# Designing a minibinder for a MaoC-like protein

The target was a MaoC-like domain-containing protein from Bacillaceae.

Target sequence: MEPSLLEKYYLGQMAEMSRVFTWEDVEKCAELTGDYNPMYFDPDFVAQTKFKRPVVQALLTEGLVTALINGHLPGPGALLLEKEFIFRHPVHVGDKITARVQIIDVDIERQWITEKVICRNQHHQEVLRGQVVLLVQNGKR

Starting binder: VRKFNRVERIGARYAQRRARRLRAAGASDADIDAVVEGILDLFLADMDDDDDAFFPDDDEEEVDLR

Predicted complex (target, then binder):
Amino acid sequence: MEPSLLEKYYLGQMAEMSRVFTWEDVEKCAELTGDYNPMYFDPDFVAQTKFKRPVVQALLTEGLVTALINGHLPGPGALLLEKEFIFRHPVHVGDKITARVQIIDVDIERQWITEKVICRNQHHQEVLRGQVVLLVQNGKR
Amino acid sequence: VRKFNRVERIGARYAQRRARRLRAAGASDADIDAVVEGILDLFLADMDDDDDAFFPDDDEEEVDLR
Repeated sequence: MEPSLLEKYYLGQMAEMSRVFTWEDVEKCAELTGDYNPMYFDPDFVAQTKFKRPVVQALLTEGLVTALINGHLPGPGALLLEKEFIFRHPVHVGDKITARVQIIDVDIERQWITEKVICRNQHHQEVLRGQVVLLVQNGKR
Repeated sequence: VRKFNRVERIGARYAQRRARRLRAAGASDADIDAVVEGILDLFLADMDDDDDAFFPDDDEEEVDLR
């Protein structure tokens, strides 16, 4: 059994992180991306849709996921190779979103970790489920 | 040979790709089956019922896991 960068990771290993999204987050995301979709900013427009209230950008929920994977599991030095997400519930300002990742596969030959991703709101509704594939790198000596 | 909805297909298609890599590397059918089922068991665990989703997810497609 040769030691590898992936030896410390195991199937079923998990981590989680939570964040409450604010109007400031929504505004900064729009300013950064140039995406000023009325679904985020125009209550009158949104009230005419099934969503009723402005939604938070999906990108912000994804950002919580990347903060989790790069900060905790697998941690610093990970590089996102693939992501695939299905959004199952809208996110609104003030929601507390908890992102959880869990390792479902370790490919030692490629130095990849694959994790399922679940984000839930404060009502335990799945706002996002998906999968990421990550290249693990050793940033330390 | 198995049917999966949109969300489930995320894990199922990954398992299919993993199976193909293992087969190309010469893994036995038994080893491939164990890895595929392990991936699916982990991915599908704790999945909310489709009835709770705000967005529809009622399309099913077959995924060949061999």

All structures were predicted, and each outcome came from comparing modelled interfaces rather than from measurement.

## The binder's loop and helices

The first step changed the binder's loop: M to F at position 47, D to P at 48, F to H at 55 and P to V at 56. On the target, these had respectively touched R129, R120 and E126, a patch around H89, and marginally K50. Predicted affinity was essentially unchanged, and the starting design stayed. Position 48 lost its salt bridge and H55 disengaged, but binder A53 and F54 gained contacts, perhaps compensating.

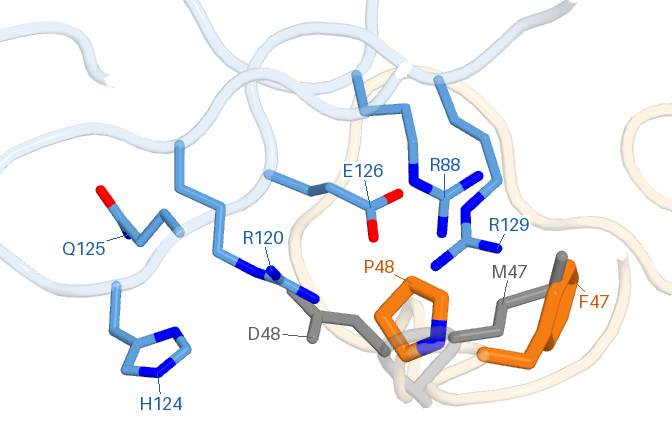
D to P at 48 and M to F at 47 near target R120, E126 and R129, with old side chains gray, new ones orange and target residues blue. Each close-up shows one of several predicted models, with close polar atoms joined by dashes; the description keeps to bonds found in a majority of the models.

Next came V to Y at position 7, I to E at 10 and L to R at 44. V7 and I10 had rested on target I86, I10 also on E84, while L44 grazed R129. Predicted affinity was far lower, with no reliable placement of the binder. A carboxylate beside target E84 may have contributed.

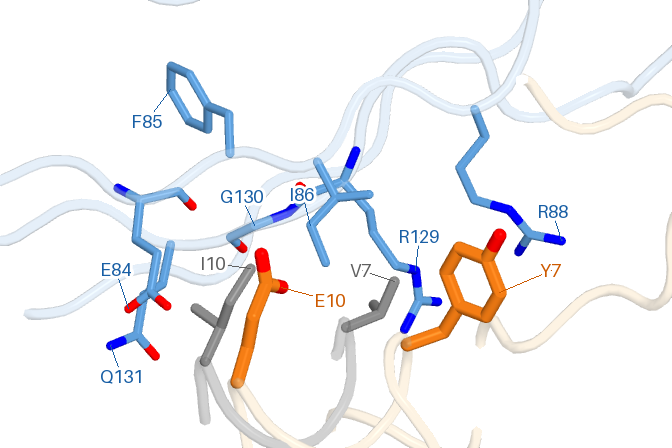
I to E at 10 and V to Y at 7, with target E84, I86 and R129.

The following step combined V to L at position 7, R to E at 18, F to Y at 43 and A to E at 45. R18 had formed salt bridges with target D105 and D107; the others touched target R129. This was a much poorer predicted binder. E18 reached target R110 but faced both aspartates, a likely source of repulsion.

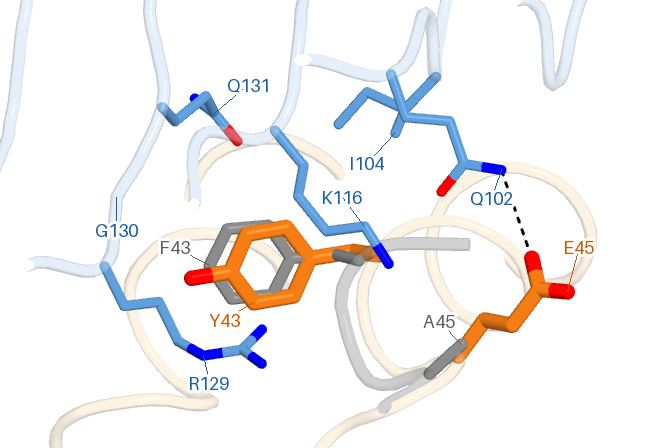
F to Y at 43 and A to E at 45, with target Q102, K116 and R129.

D to P at position 49 and A to L at 53 replaced residues that had only brushed target R88. The pair was predicted to be harmless, but was not kept. L53 settled against target F51, H89 and P90, while binder D48 lost its bridge to target R120, possibly an even trade.

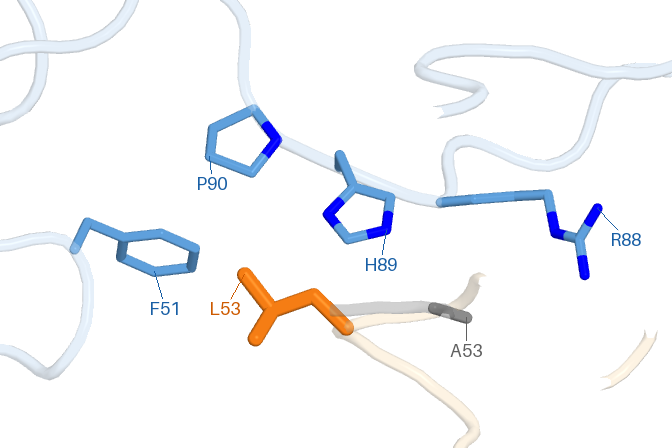
A to L at 53, with target F51, H89 and P90.

## The first helix and the target's acidic strands

R to E at position 13 and R to M at 18 removed arginines paired with target E84 and with D105 and D107, respectively. This was predicted to impair binding severely, and no dependable complex emerged. These acidic strands probably needed positive partners.

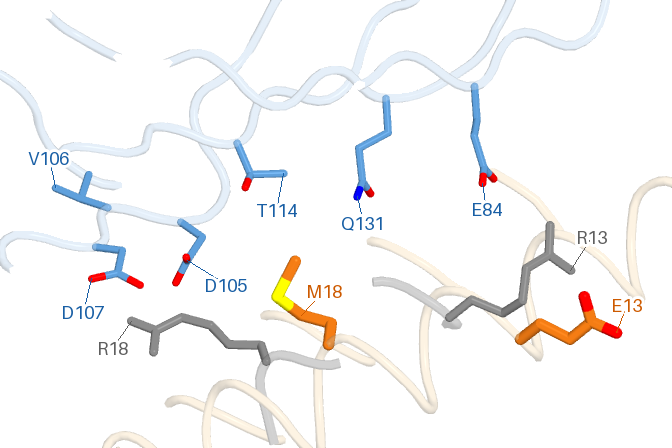
R to M at 18 and R to E at 13, with target E84, D105 and D107.

Another step made V to I at position 7, Y to R at 14, M to E at 47 and F to L at 55. Y14 had hydrogen-bonded to target D105 and T114; the rest lay against target I86, R129 and the H89 patch. A far weaker binder was expected, its position uncertain. Losing the tyrosine's packing and hydrogen bonds was one plausible cause.

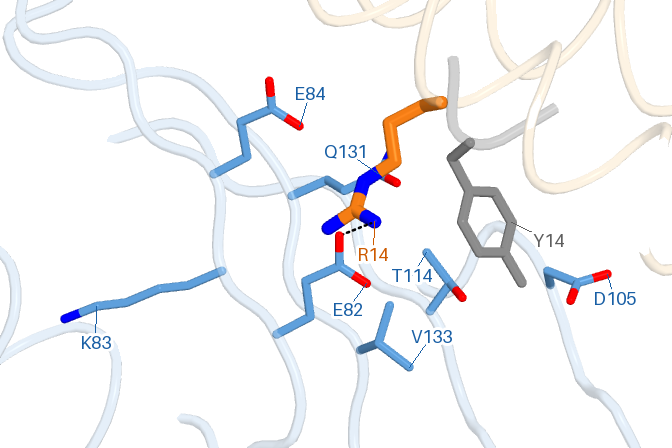
Y to R at 14, with target D105, T114 and Q131.

I to N at position 10, R to E at 18 and M to K at 47 altered contacts with target I86, the aspartate pair and R129, respectively. Predicted affinity was again much lower, without a trustworthy structure. Polarity at a hydrophobic contact and like charges at the other two sites could each have contributed.

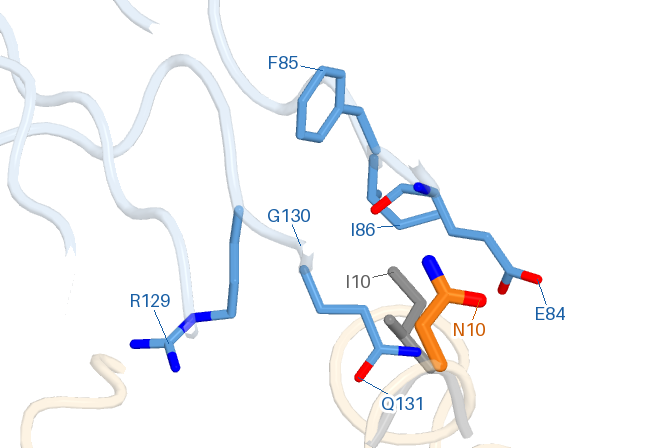
I to N at 10, with target E84, I86 and Q131.

## The patch around target H89

Then came R to Y at position 6, R to F at 21, D to E at 50 and F to M at 54. R6 had touched target I86, R21 and D50 had bridged to target D107 and R88, and F54 had covered the H89 patch. The combination was predicted to be harmful. Y6 and M54 held similar ground, but both salt bridges disappeared, which may explain the decline.

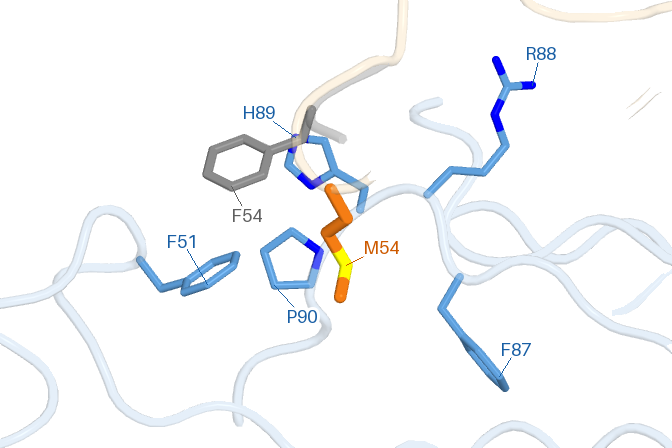
F to M at 54 near target F51, H89 and P90, with the old binder superimposed on the new pose.

Y to F at position 14 accompanied L to S at 42, F to Y at 54 and P to S at 56. Their target partners had included D105 and T114, I104, H89 and, faintly, K50. The result was a far poorer predicted binder that could not be placed confidently. Removing Y14's hydroxyl or L42's hydrophobic bulk might have been responsible.

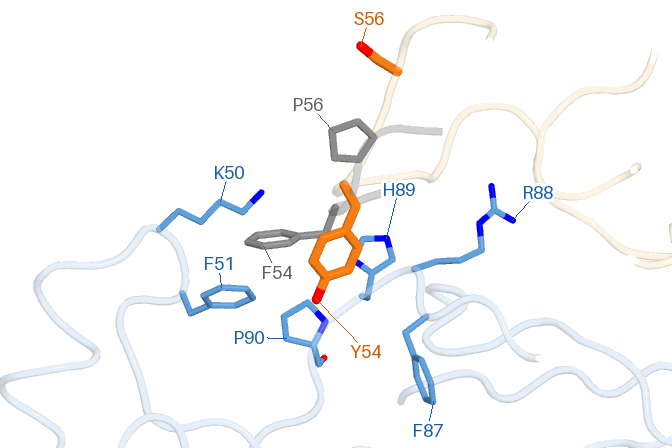
F to Y at 54 and P to S at 56 near target K50, F51 and H89, with the variant superimposed on the earlier pose.

## Around target D107 and R110

V to I at position 7 and R to E at 18 revisited the contacts with target I86 and the aspartate pair. Predicted affinity was lower. I7 preserved the valine's contacts and added target R88, so suspicion fell on E18, whose bridge to target R110 apparently could not offset facing D105 and D107.

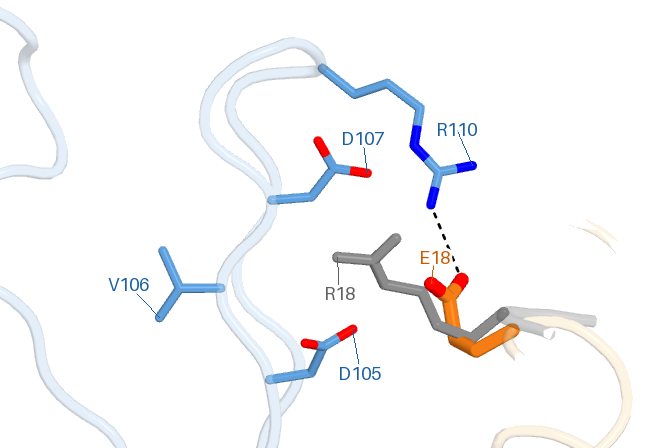
R to E at 18, with target D105, D107 and R110.

G to A at position 11 came with R to E at 21. G11 had skimmed target Q131; R21 had bridged to target D107 while lying against R110 and W112. Predicted affinity was higher, and this became the best design so far. E21 now paired with target R110, though near D107, and A11 still only skimmed Q131. Either the switched pairing or alanine's greater helix propensity could have helped.

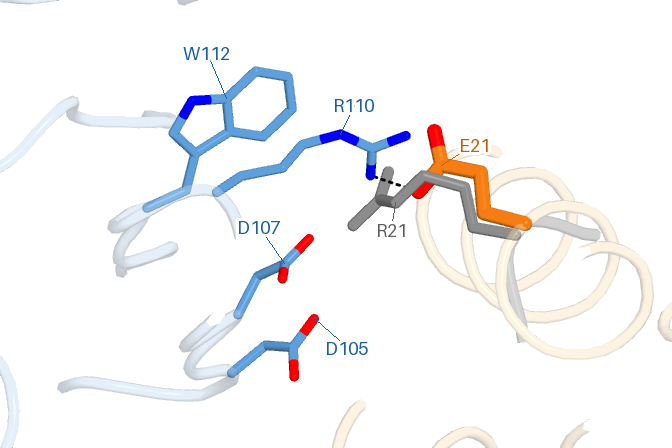
R to E at 21, with target D107, R110 and W112.

## The second helix and the adjoining loop

On that background came I to M at position 39, L to K at 42 and D to E at 49. I39 and L42 had shared target I104; D49 had no lasting partner. The variant was expected to be a much weaker binder. M39 lost target I104, and K42 put a charge against target L11 and I104, probably a poor match for that hydrophobic surface.

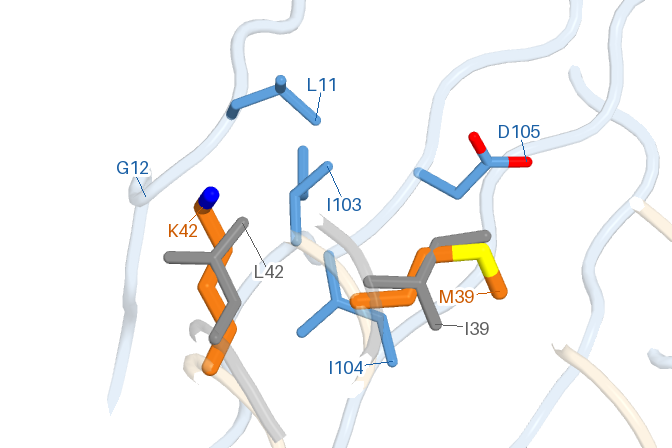
L to K at 42 and I to M at 39, with target L11, I104 and D105.

The next step made G to T at position 38, F to L at 54, F to V at 55 and V to I at 63. Only the phenylalanines had steady partners, including target K50, F51 and F87. The set was predicted to improve binding and was carried forward. L54 lay against target F51, R88 and H89, keeping its backbone hydrogen bond to R88. V55 reached target I86, T38 grazed target L11 and I104, and I63 stayed clear. Smaller side chains may have seated the loop better, as binder D50 also gained a hydrogen bond to target H89.

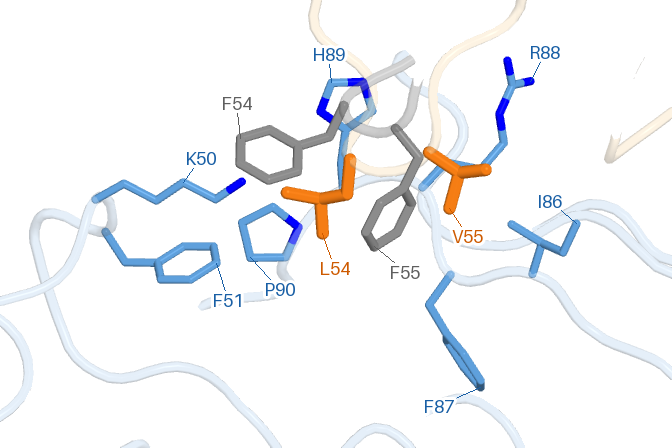
F to L at 54 and F to V at 55, with target F51, I86, R88 and H89.

## Around target Q131 and I104

I to K at position 10 and I to H at 39 replaced isoleucines lying on target E84, I86 and Q131, and on I104 and D105. Predicted affinity was far lower, and the binding mode was unresolved. Despite the nearby acids, hydrophobic packing seemed to matter at one or both sites.

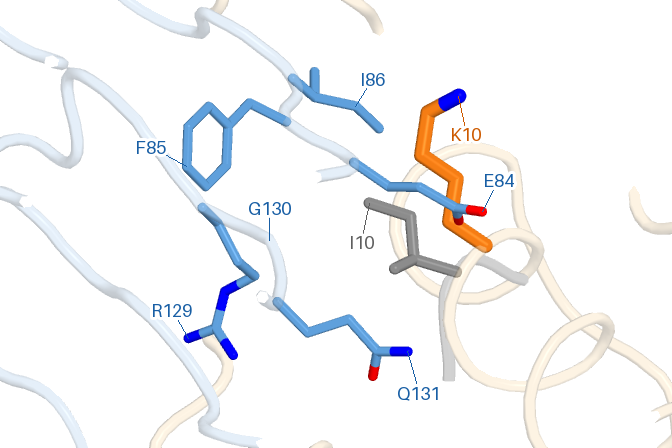
I to K at 10, with target E84, I86 and Q131.

A to L at position 11 and D to E at 50 enlarged residues that had grazed target Q131 and hydrogen-bonded to H89, respectively. Together they were predicted to be very harmful. E50 left target H89 for R88 and Q125, and binder I10 and Y14 stopped packing against target Q131. The leucine, itself making little contact, may have displaced the helix.

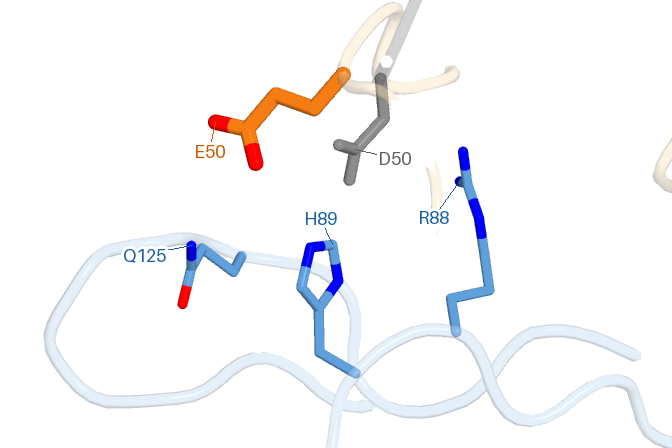
D to E at 50, with target R88, H89 and Q125.

L to A at position 42 was joined by D to P at 46, D to M at 50 and D to N at 57. L42 had contacted target I104 and D50 target H89, while the other aspartates hovered near basic target residues. This gave a much poorer predicted binder. A42 retained its contacts, but the H89 hydrogen bond vanished and binder I39 lost target I104. Stripping negative charge from the loop probably also cost something.

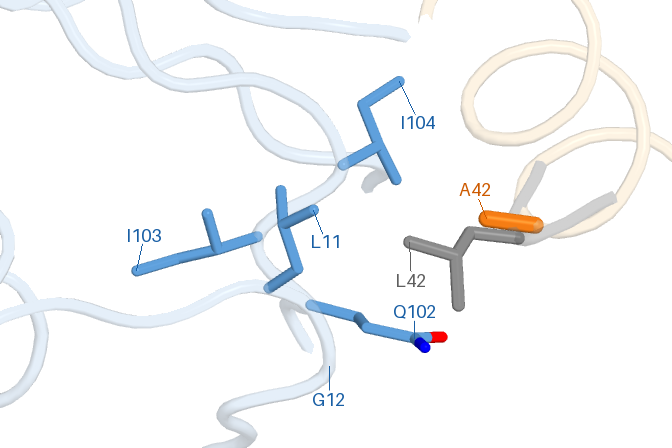
L to A at 42, with target L11, Q102 and I104.

Y to H at position 14 and L to M at 42 changed residues seated on target D105, T114 and Q131, and on I104. A weaker binder was expected. H14 kept both hydrogen bonds but no longer packed against target D105; M42 spread to target L11 and Q102 as binder I39 lost I104. Hydrogen bonds alone apparently did not make up for altered packing.

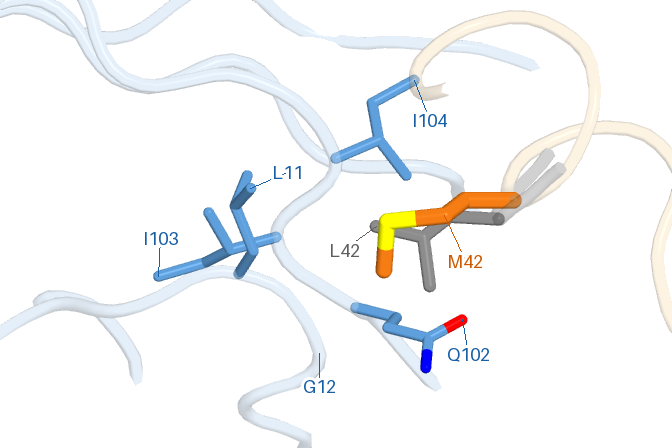
L to M at 42, with target L11, Q102 and I104.

Next were I to L at position 10, Q to L at 16, L to F at 42 and F to L at 43. Q16 had been free, while the others touched target I86, I104 and R129, respectively. These changes were predicted to impair binding greatly. L10 shifted its packing from target Q131 to F85, F42 spread around target I104, which binder I39 lost, and L43 stopped packing against target R129. Shape seemed to matter beyond hydrophobicity.

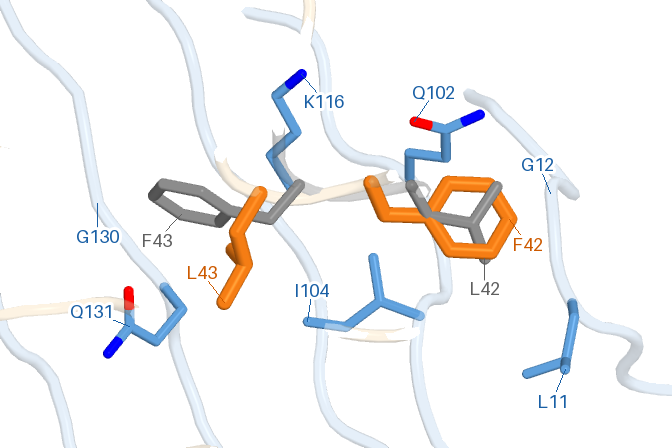
L to F at 42 and F to L at 43, with target L11, I104 and K116.

## The loop beside target R88

D to E at position 48, D to P at 51 and A to S at 53 involved peripheral residues: D48 and A53 had brushed target R88, and D51 had no stable contact. Predicted affinity was higher, and the changes were kept. The new residues remained peripheral, so their own contacts did not explain it. Binder D46 gained a salt bridge to target R120 and V7 reached target R88; proline may have helped by stiffening the loop.

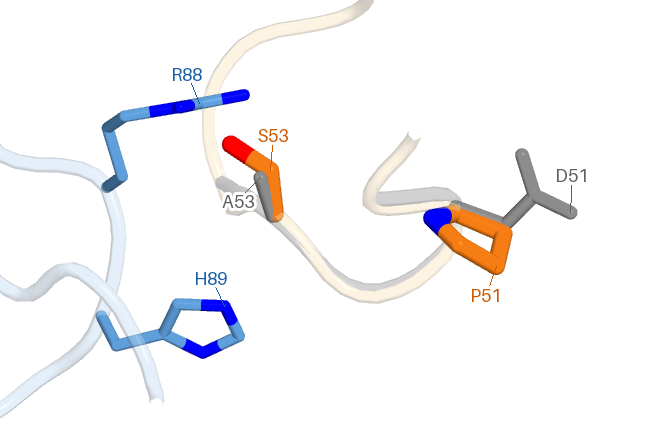
A to S at 53 and D to P at 51, with target R88 and H89.

## The whole interface

That step produced the best design overall, a far better predicted binder than the start. It carried A11, E21, T38, E48, P51, S53, L54, V55 and I63.

Final binder: VRKFNRVERIAARYAQRRARELRAAGASDADIDAVVETILDLFLADMEDDPDSLVPDDDEEEIDLR

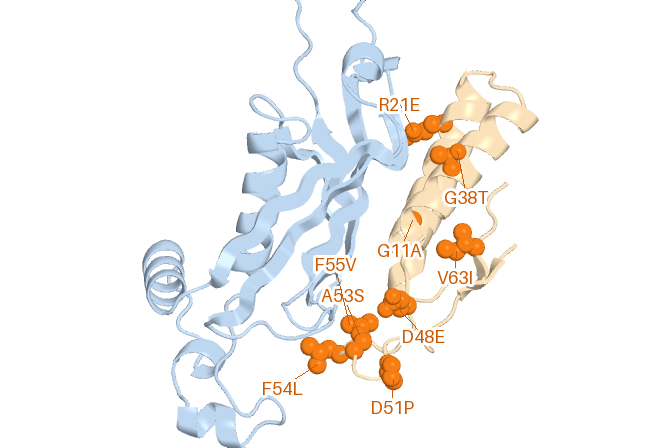
The final complex, with the target pale blue, the binder pale orange and side chains differing from the start as orange spheres.

Because changes always came in groups, individual preferences remained inferences. On the binder's first helix, the predictions favored V7 and I10 against target I86, a small residue at 11, and tyrosine at 14 for both packing and hydrogen bonds. Arginines at 17 and 18 met target E82, D105 and D107, while position 21 accommodated a glutamate facing target R110.

On the second helix, they favored I39 and L42 over target I104, with F43 against target K116 and R129. In the loop, they favored aspartates at 46, 50 and 57 for the target's basic residues and H89, and modest aliphatic side chains at 54 and 55, preserving the backbone hydrogen bond to target R88.

The combinations they disfavored put polar or charged residues at 10 or 42, acid at 18 or bulk at 11, replaced Y14, reshaped the helices' hydrophobic contacts, or removed several loop aspartates at once.